Designing a minibinder for V-type ATP synthase subunit F

The target is V-type ATP synthase subunit F from a Thermoprotei archaeon.

Target sequence: MTIVAIGSDISIESLKILGARVLLVKDIENKDELAQIYSTILDSRAVIIEEELYKVVSNDLENILSTMSRPPLLIVVPNFKKPETDRLKELHERISLAIGVKLKWSK

Starting binder: MSLSELLKKSDKEEFAKLKALLPEIFAGSVEQLIEGKIKKKYAKSGKDPYKEIAENPDEFIDLIGKISGFSKEFIEEFKKILKEN

Predicted starting complex, target first:
């Protein structure tokens, strides 16, 4: 079982450092590429997928994952043109709301 | 080469992009674990998963490592990211 990284930008190859198998997608509408993507996901524990690609395949992918007894963690990341989002900040805000104070772990 | 050594070698553009993606990968892992695996369990007990994370962050992050297959070294970096932000 592996970590799979799926993207259209060559920078996704850097995730091989994490031990990920990288699928660099040339044409997301190509049936052979899609079949390889889904086959690889079925044997994975975590999937890191570029947001732009995820938007194209999300319905089919969610349907496949919903049939699995042990689906991988599905992690959608921005492409490298927009590498930052507010996702971590939003996580911290949700935690702060649950305990009623602003988090001060990092000081 | 370990992850820690690669992060210290942030002179190259590809390592800088990897370092920028780590917080997103971590936050996404937490969200997926909560929404996909924990929410049903905590709904029955009345516990708030976000409160549990705040009280036991290292234990929660270790659980992500157990489920995802991320390396111990990578998981330790996630602990730093959560605590620094």
């Amino acid at each position: 079982m592996t970590i799979v990284a799926i993207g259209s930008d060559i920078s996704i190859e850097s995730l091989k450092i994490l031990g990920a198998r990288v699928l660099l997608v040339k044409d997301i509408e190509n049936k052979d590429e899609l079949a390889q993507i889904y086959s690889t996901i079925l044997d994975s524990r975590a999937v890191i997928i570029e947001e732009e690609l995820y938007k194209v395949v999300s319905n089919d992918l969610e349907n496949i994952l919903s049939t699995m007894s042990r689906p991988p963690l599905l992690i959608v990341v921005p492409n490298f043109k927009k590498p930052e989002t507010d996702r971590l900040k939003e996580l911290h805000e949700r935690i702060s709301l649950a305990i009623g104070v602003k988090l001060k772990w990092s000081k | 080469m370990s992850l820690s050594e690669l992060l210290k070698k942030s002179d190259k553009e590809e390592f800088a992009k990897l370092k920028a993606l780590l917080p997103e990968i971590f936050a996404g892992s937490v969200e997926q674990l909560i929404e996909g695996k924990i929410k049903k369990k905590y709904a029955k007990s009345g516990k708030d998963p976000y409160k549990e994370i705040a009280e036991n962050p290292d234990e929660f992050i270790d659980l992500i490592g157990k489920i995802s297959g991320f390396s111990k070294e990578f998981i330790e970096e996630f602990k730093k990211i959560l605590k620094e932000n």

All structures and outcomes here are computed predictions, and none has been tested in the laboratory.

1. What does Q32W do to the parent, the best binder so far, whose Q32 rests against the target's L74? It is predicted to impair binding severely. No reliable complex emerges, perhaps because tryptophan is too bulky to fit beside that target strand.

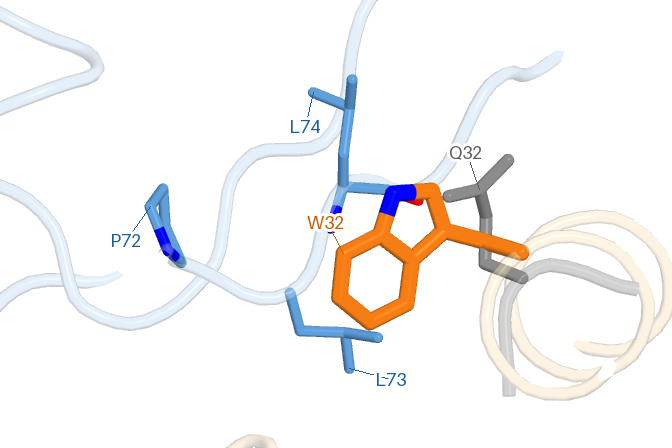
Q32W near target P72, L73 and L74, with the old side chain gray, the new one orange and target residues blue. The close-ups each come from a single predicted structure, whose polar contacts are dashed; only those that persist from model to model count as bonds in the text.

2. How does L21I+E24Y+A54Y+K66A fare? Binder L21 contacts target F80, E24 meets P78 and hydrogen-bonds to T85, A54 touches I99, and K66 makes a backbone hydrogen bond with R45. The calculation disfavors the set and leaves the binder's placement uncertain. Losing E24's carboxylate may matter, but no edit is isolated.

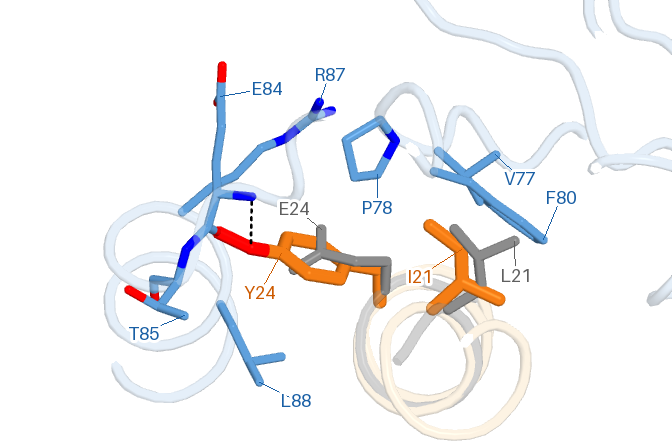
E24Y and L21I near target P78, F80, T85 and R87.

3. What about P23G+I64V+F74Y+N85Q? Binder P23 and I64 graze target L88 and L73, respectively, F74 lies against L18, and N85 contacts L88 and makes a backbone hydrogen bond with H92. The predicted effect is negative. With no dependable complex to inspect, the cause stays open.

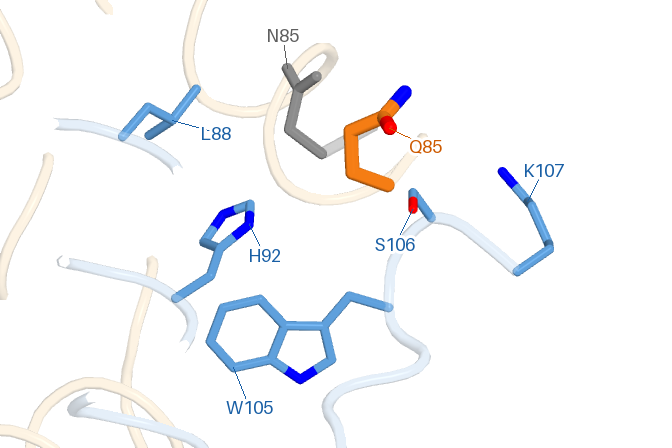
N85Q overlaid on the parent's pose, near target L88, H92 and W105.

4. What happens with A27V, where the binder's alanine sits in helix 2 against target R87 and L88? The edit is predicted to improve binding and is carried forward. Valine keeps both contacts, binder E24 gains a salt bridge to target R87 while letting go of T85's backbone, and binder F26 reaches target L91. Two extra methyl groups probably fill the space against the target helix more snugly.

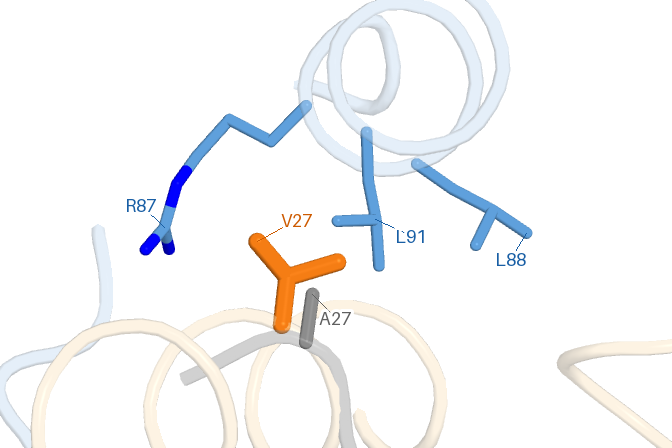
A27V beside target R87, L88 and L91.

5. How does P23D+A54S+P57H+S68F compare? Binder P23 brushes target L88, A54 contacts I99, P57 contacts W105, and S68 lies just within reach of I3, R45, A46 and L73. The set is expected to reduce affinity sharply, and no trustworthy pose results. Polar groups beside hydrophobic target residues could be responsible, as could crowding at binder position 68.

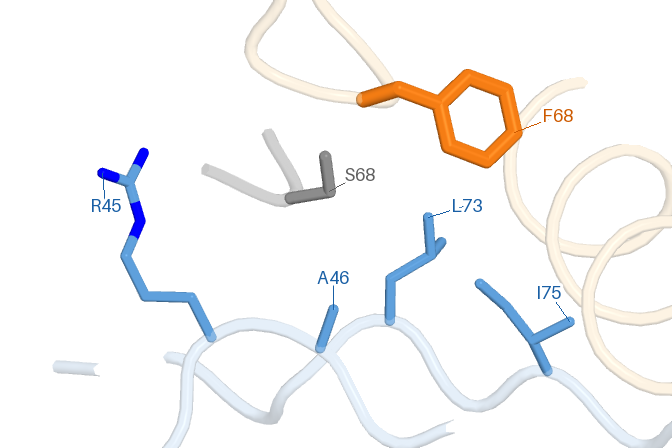
S68F overlaid on the parent's pose, near target R45, A46, L73 and I75.

6. What follows from V27Q, which replaces the binder valine lying against target R87 and L88? The calculation strongly disfavors it and cannot place the binder with confidence. A longer, polar side chain seems ill suited to this close contact.

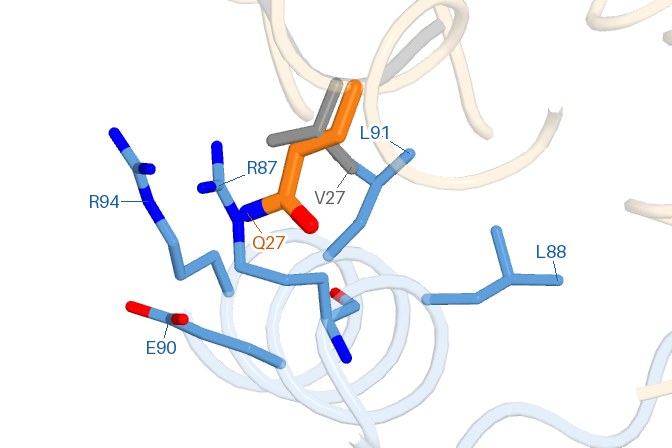
V27Q near target R87, L88 and L91.

7. Where does K37F+S68D lead? Binder K37 hydrogen-bonds to the backbone of target P71 and lies along L73, while S68 skims I3, R45, A46 and L73. The predicted effect is strongly negative, with no reliable pose. Phenylalanine cannot donate lysine's hydrogen bond, and aspartate may be costly to bury, so either edit could contribute.

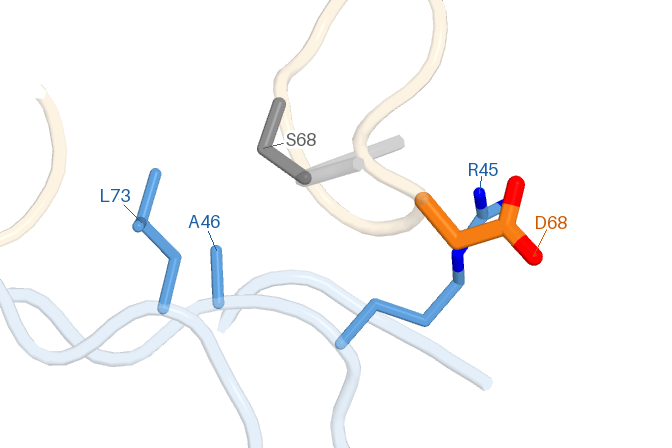
S68D overlaid on the parent's pose, near target R45, A46 and L73.

8. And V27L, a larger hydrophobic residue where the binder's valine meets target R87 and L88? It is predicted to impair binding greatly, leaving the pose uncertain. Since glutamine fares similarly, the limit here appears to be length or shape, beyond any question of polarity.

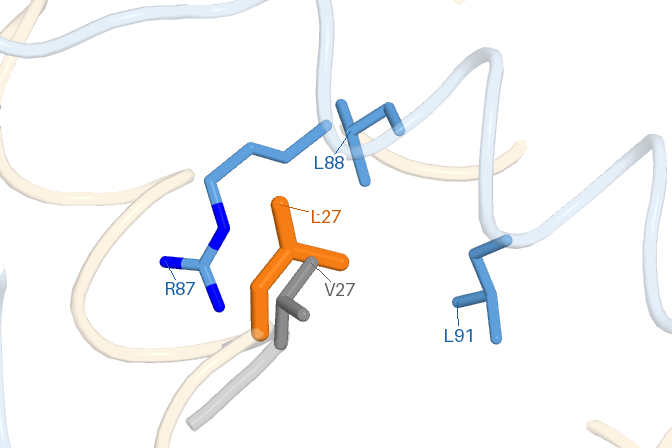
V27L beside target R87, L88 and L91.

9. What comes of V27A+S29A+Q32S+I53F? Binder V27 contacts target R87 and L88, S29 grazes L73 and I75, Q32 lies against L73 and L74, and I53 meets I95. Predicted binding is about unchanged, and the parent stays. Binder A27 also touches target L91, A29 settles on I75, S32 hydrogen-bonds to L74's backbone, and F53 adds W105. These gains may offset the loss of binder E24's salt bridge and F26's contacts with target L88 and L91.

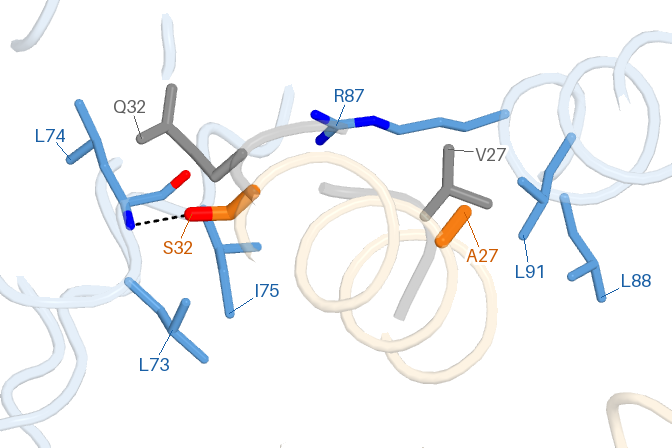
V27A and Q32S near target L73, L74, R87, L88 and L91.

10. What does I67Y+E84L bring, when binder I67 only brushes target R45 and E84 has no lasting contact? The pair is expected to enhance affinity and joins the parent. Binder Y67 remains peripheral, whereas L84 lies against target L103 and W105. This hydrophobic contact near the target's C-terminus is the likelier explanation, though neither edit is tested alone.

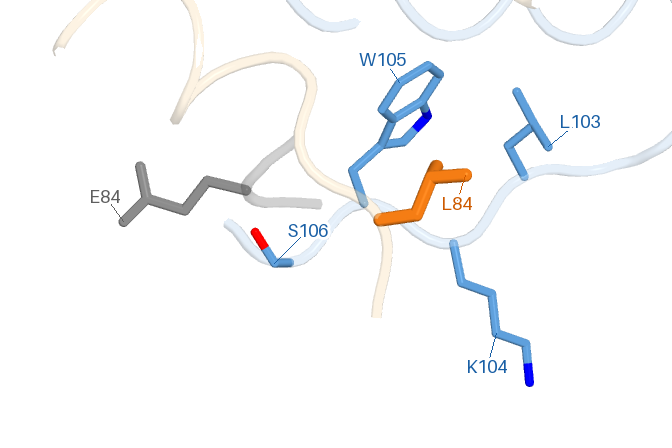
E84L, with the old binder overlaid on the new pose, near target L103, K104 and W105.

11. How does L3F+V27M+Y50W+Y67W perform? Binder L3 and Y67 lightly touch target L18 and R45, respectively, V27 contacts R87, L88 and L91, and Y50 covers L91, R94 and I95. The calculation heavily disfavors the set and finds no convincing complex. All four side chains grow, and methionine fits the pattern of long residues faring poorly at binder position 27, without proving it responsible.

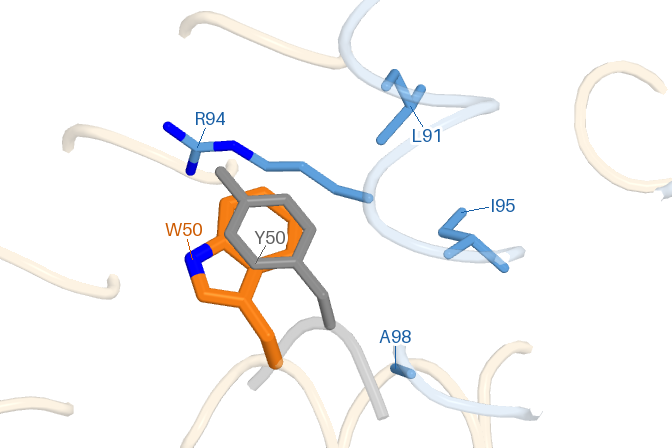
Y50W near target L91, R94, I95 and A98.

12. What is the effect of K66R+K80Q, where binder K66 makes a backbone hydrogen bond with target R45 and K80 grazes S106? The predicted effect is neutral, so the parent is retained. Binder R66 keeps the bond and Q80 just reaches target S106 and K107. Both positions seem tolerant of these polar swaps.

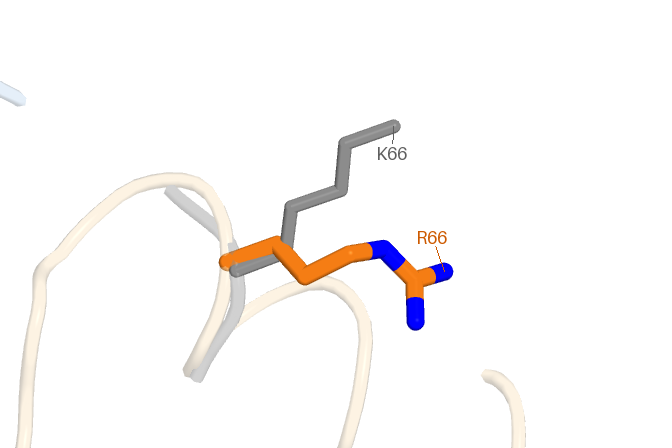
K66R, with no target residue close enough to be drawn.

13. What about K17R+K51D, with binder K17 skimming target S14 and K51 skimming A98 and I99? A large reduction in affinity is expected. Binder R17 contacts target S11, while D51 leaves I99 and lightly touches A98 and K102. Elsewhere, binder L82 loses target W105 and K83 loses its backbone bond to S106. The short aspartate may unsettle this end of the interface, although the local contacts hardly explain so large a drop.

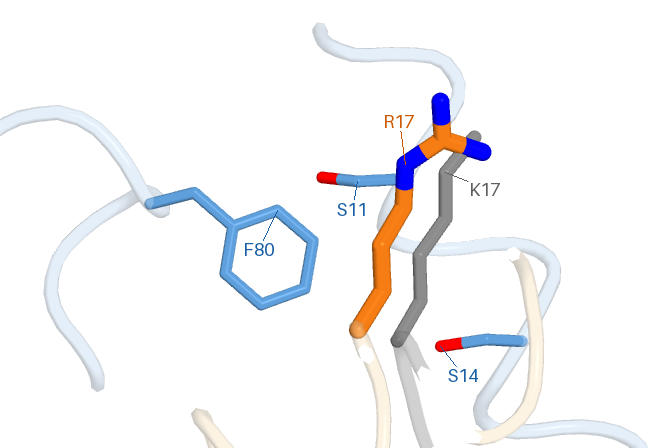
K17R near target S11, S14 and F80.

14. How does E14K+L18N+E24N+V27A turn out? Binder E14 grazes target E13, S14 and I17, and binder L18 nestles among target S14, L15, I17 and L18. Binder E24 contacts target V77 and P83 and pairs with R87, while V27 meets R87, L88 and L91. The predicted effect is markedly negative. Binder K14 and N18 make only glancing contacts, N24 touches target P78 without a salt bridge, and A27 keeps only R87. Losing hydrophobic packing and a charge pair together is a plausible cause.

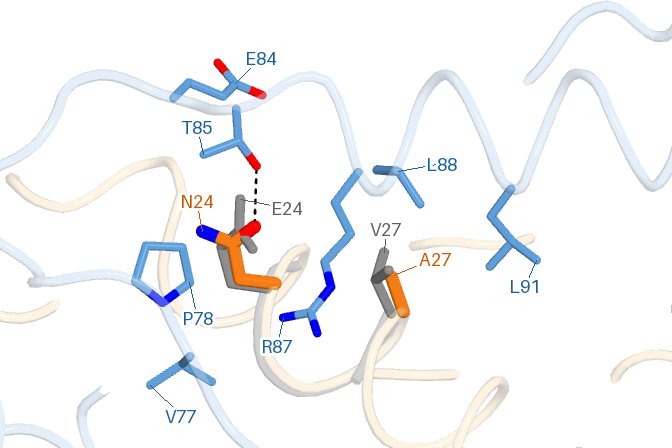
E24N and V27A near target V77, P78, R87, L88 and L91.

15. What does Q32M+L82F do, given that binder Q32 lies on target L73 and L74 and L82 on W105? It is predicted to impair binding substantially. Binder M32 trades target L74 for I75 and F82 adds H92 and I95, but binder I53 loses target I95 and I81 loses its backbone hydrogen bond with H92. The ring may be displacing its neighbors, though methionine could share the blame.

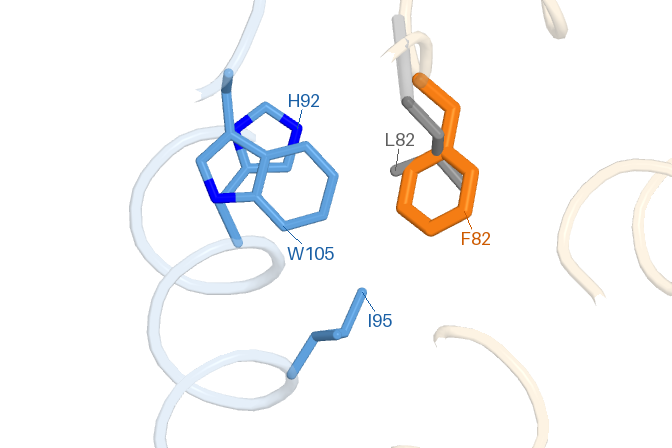
L82F among target H92, I95 and W105.

16. What results from S29A+E35D+S71P+F74L? Binder S29 brushes target I75, E35 and S71 have no persistent contacts, and F74 rests on target L18. The calculation favors the set, which becomes the parent. Binder A29 sits against target I75, P71 grazes I3 and L18, L74 keeps L18, and D35 stays clear. Binder E24 also regains its hydrogen bond to target T85's backbone. Alanine plausibly suits the nonpolar patch better than serine, and proline may steady the loop, but the credit cannot be divided.

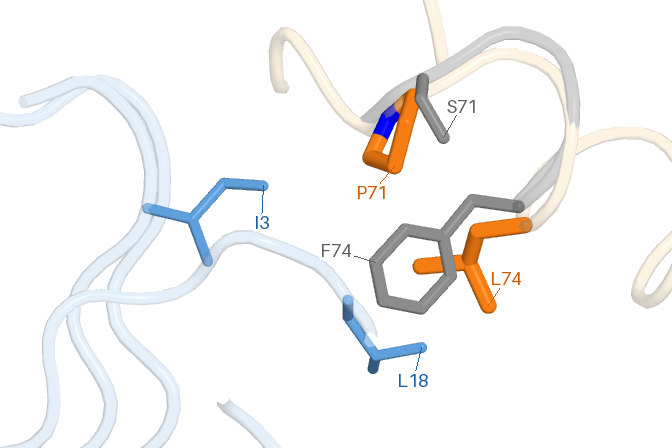
F74L and S71P near target I3 and L18.

17. How does Q32S+K51E compare, with binder Q32 against target L73 and L74 and K51 against I99? The pair is expected to reduce affinity. Binder S32 hydrogen-bonds to target L74's backbone, and E51 leaves I99 to graze A98 and K102. As in step 13, binder L82 and K83 lose their hold on target W105 and S106. Q32S was part of a neutral set in step 9, so suspicion falls more on the acidic residue at 51.

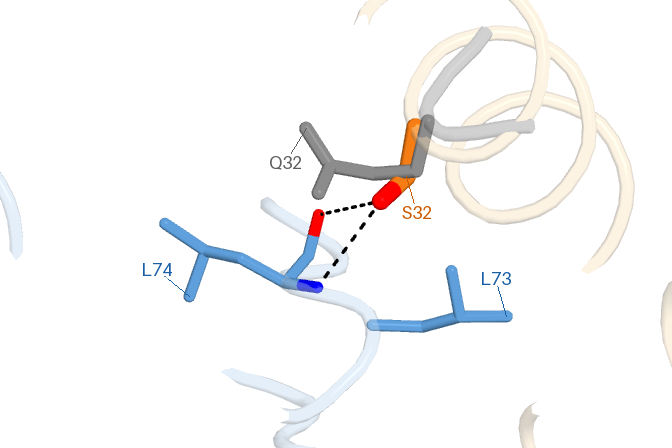
Q32S beside target L73 and L74.

18. What happens with A29L+K37T, where binder A29 contacts target I75, and K37 lies along L73 and hydrogen-bonds to P71's backbone? The calculation disfavors the pair. Binder L29 touches both target L73 and I75, but T37 loses the hydrogen bond and only skims L73. Threonine is probably too short to stand in for lysine, and leucine may also crowd the strand.

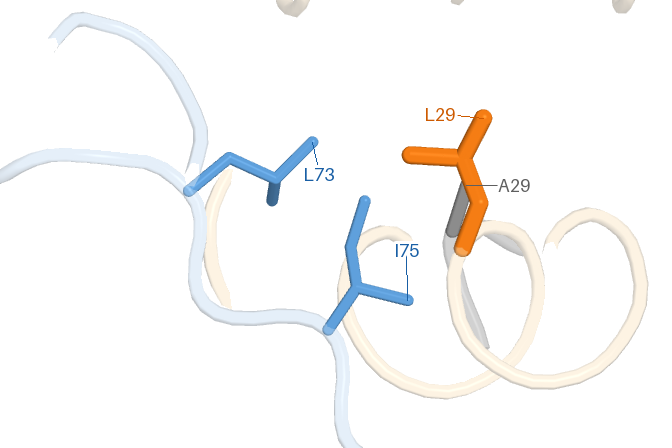
A29L beside target L73 and I75.

The best design comes from step 16 and carries A27V+S29A+E35D+I67Y+S71P+F74L+E84L. It is predicted to bind far better than the starting binder, with a confidently modelled interface.

Final binder: MSLSELLKKSDKEEFAKLKALLPEIFVGAVEQLIDGKIKKKYAKSGKDPYKEIAENPDEFIDLIGKYSGFPKELIEEFKKILKLN

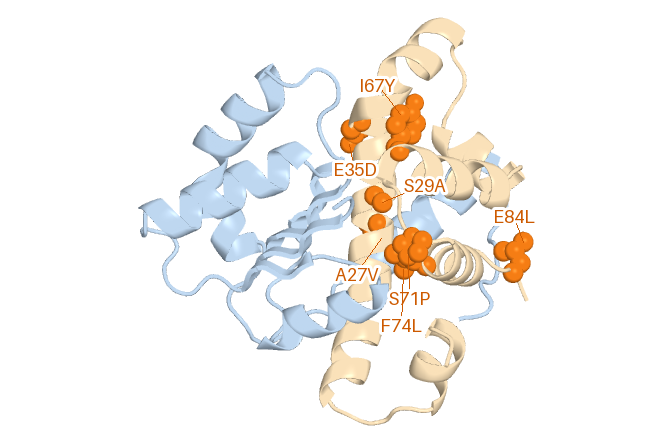
The final complex, with the target pale blue, the binder pale orange and side chains that differ from the start as orange spheres.

What does this target want from a binder? The predictions favor closely fitted hydrophobic contacts, led by binder helix 2. The firmest lesson is a compact valine at binder position 27, against target R87, L88 and L91. Binder F26, V30, Y50, I53 and A54 cover the same target helix from L91 to I99. Binder I25, a small A29 and an aromatic F70 meet the strands around target I48 and I75, while leucines at binder 18 and 74 cover target L18 and those at 82 and 84 meet W105.

The favored polar contacts are binder E24 with target T85 and R87, binder E31 with target R87, and binder K37 with target P71's backbone. Single edits argue against glutamine or leucine at binder position 27 and tryptophan at 32. Combined edits suggest, less firmly, avoiding acidic residues at 51, bulk or charge at 68, phenylalanine at 82, and replacement of the binder's L18, E24 or K37.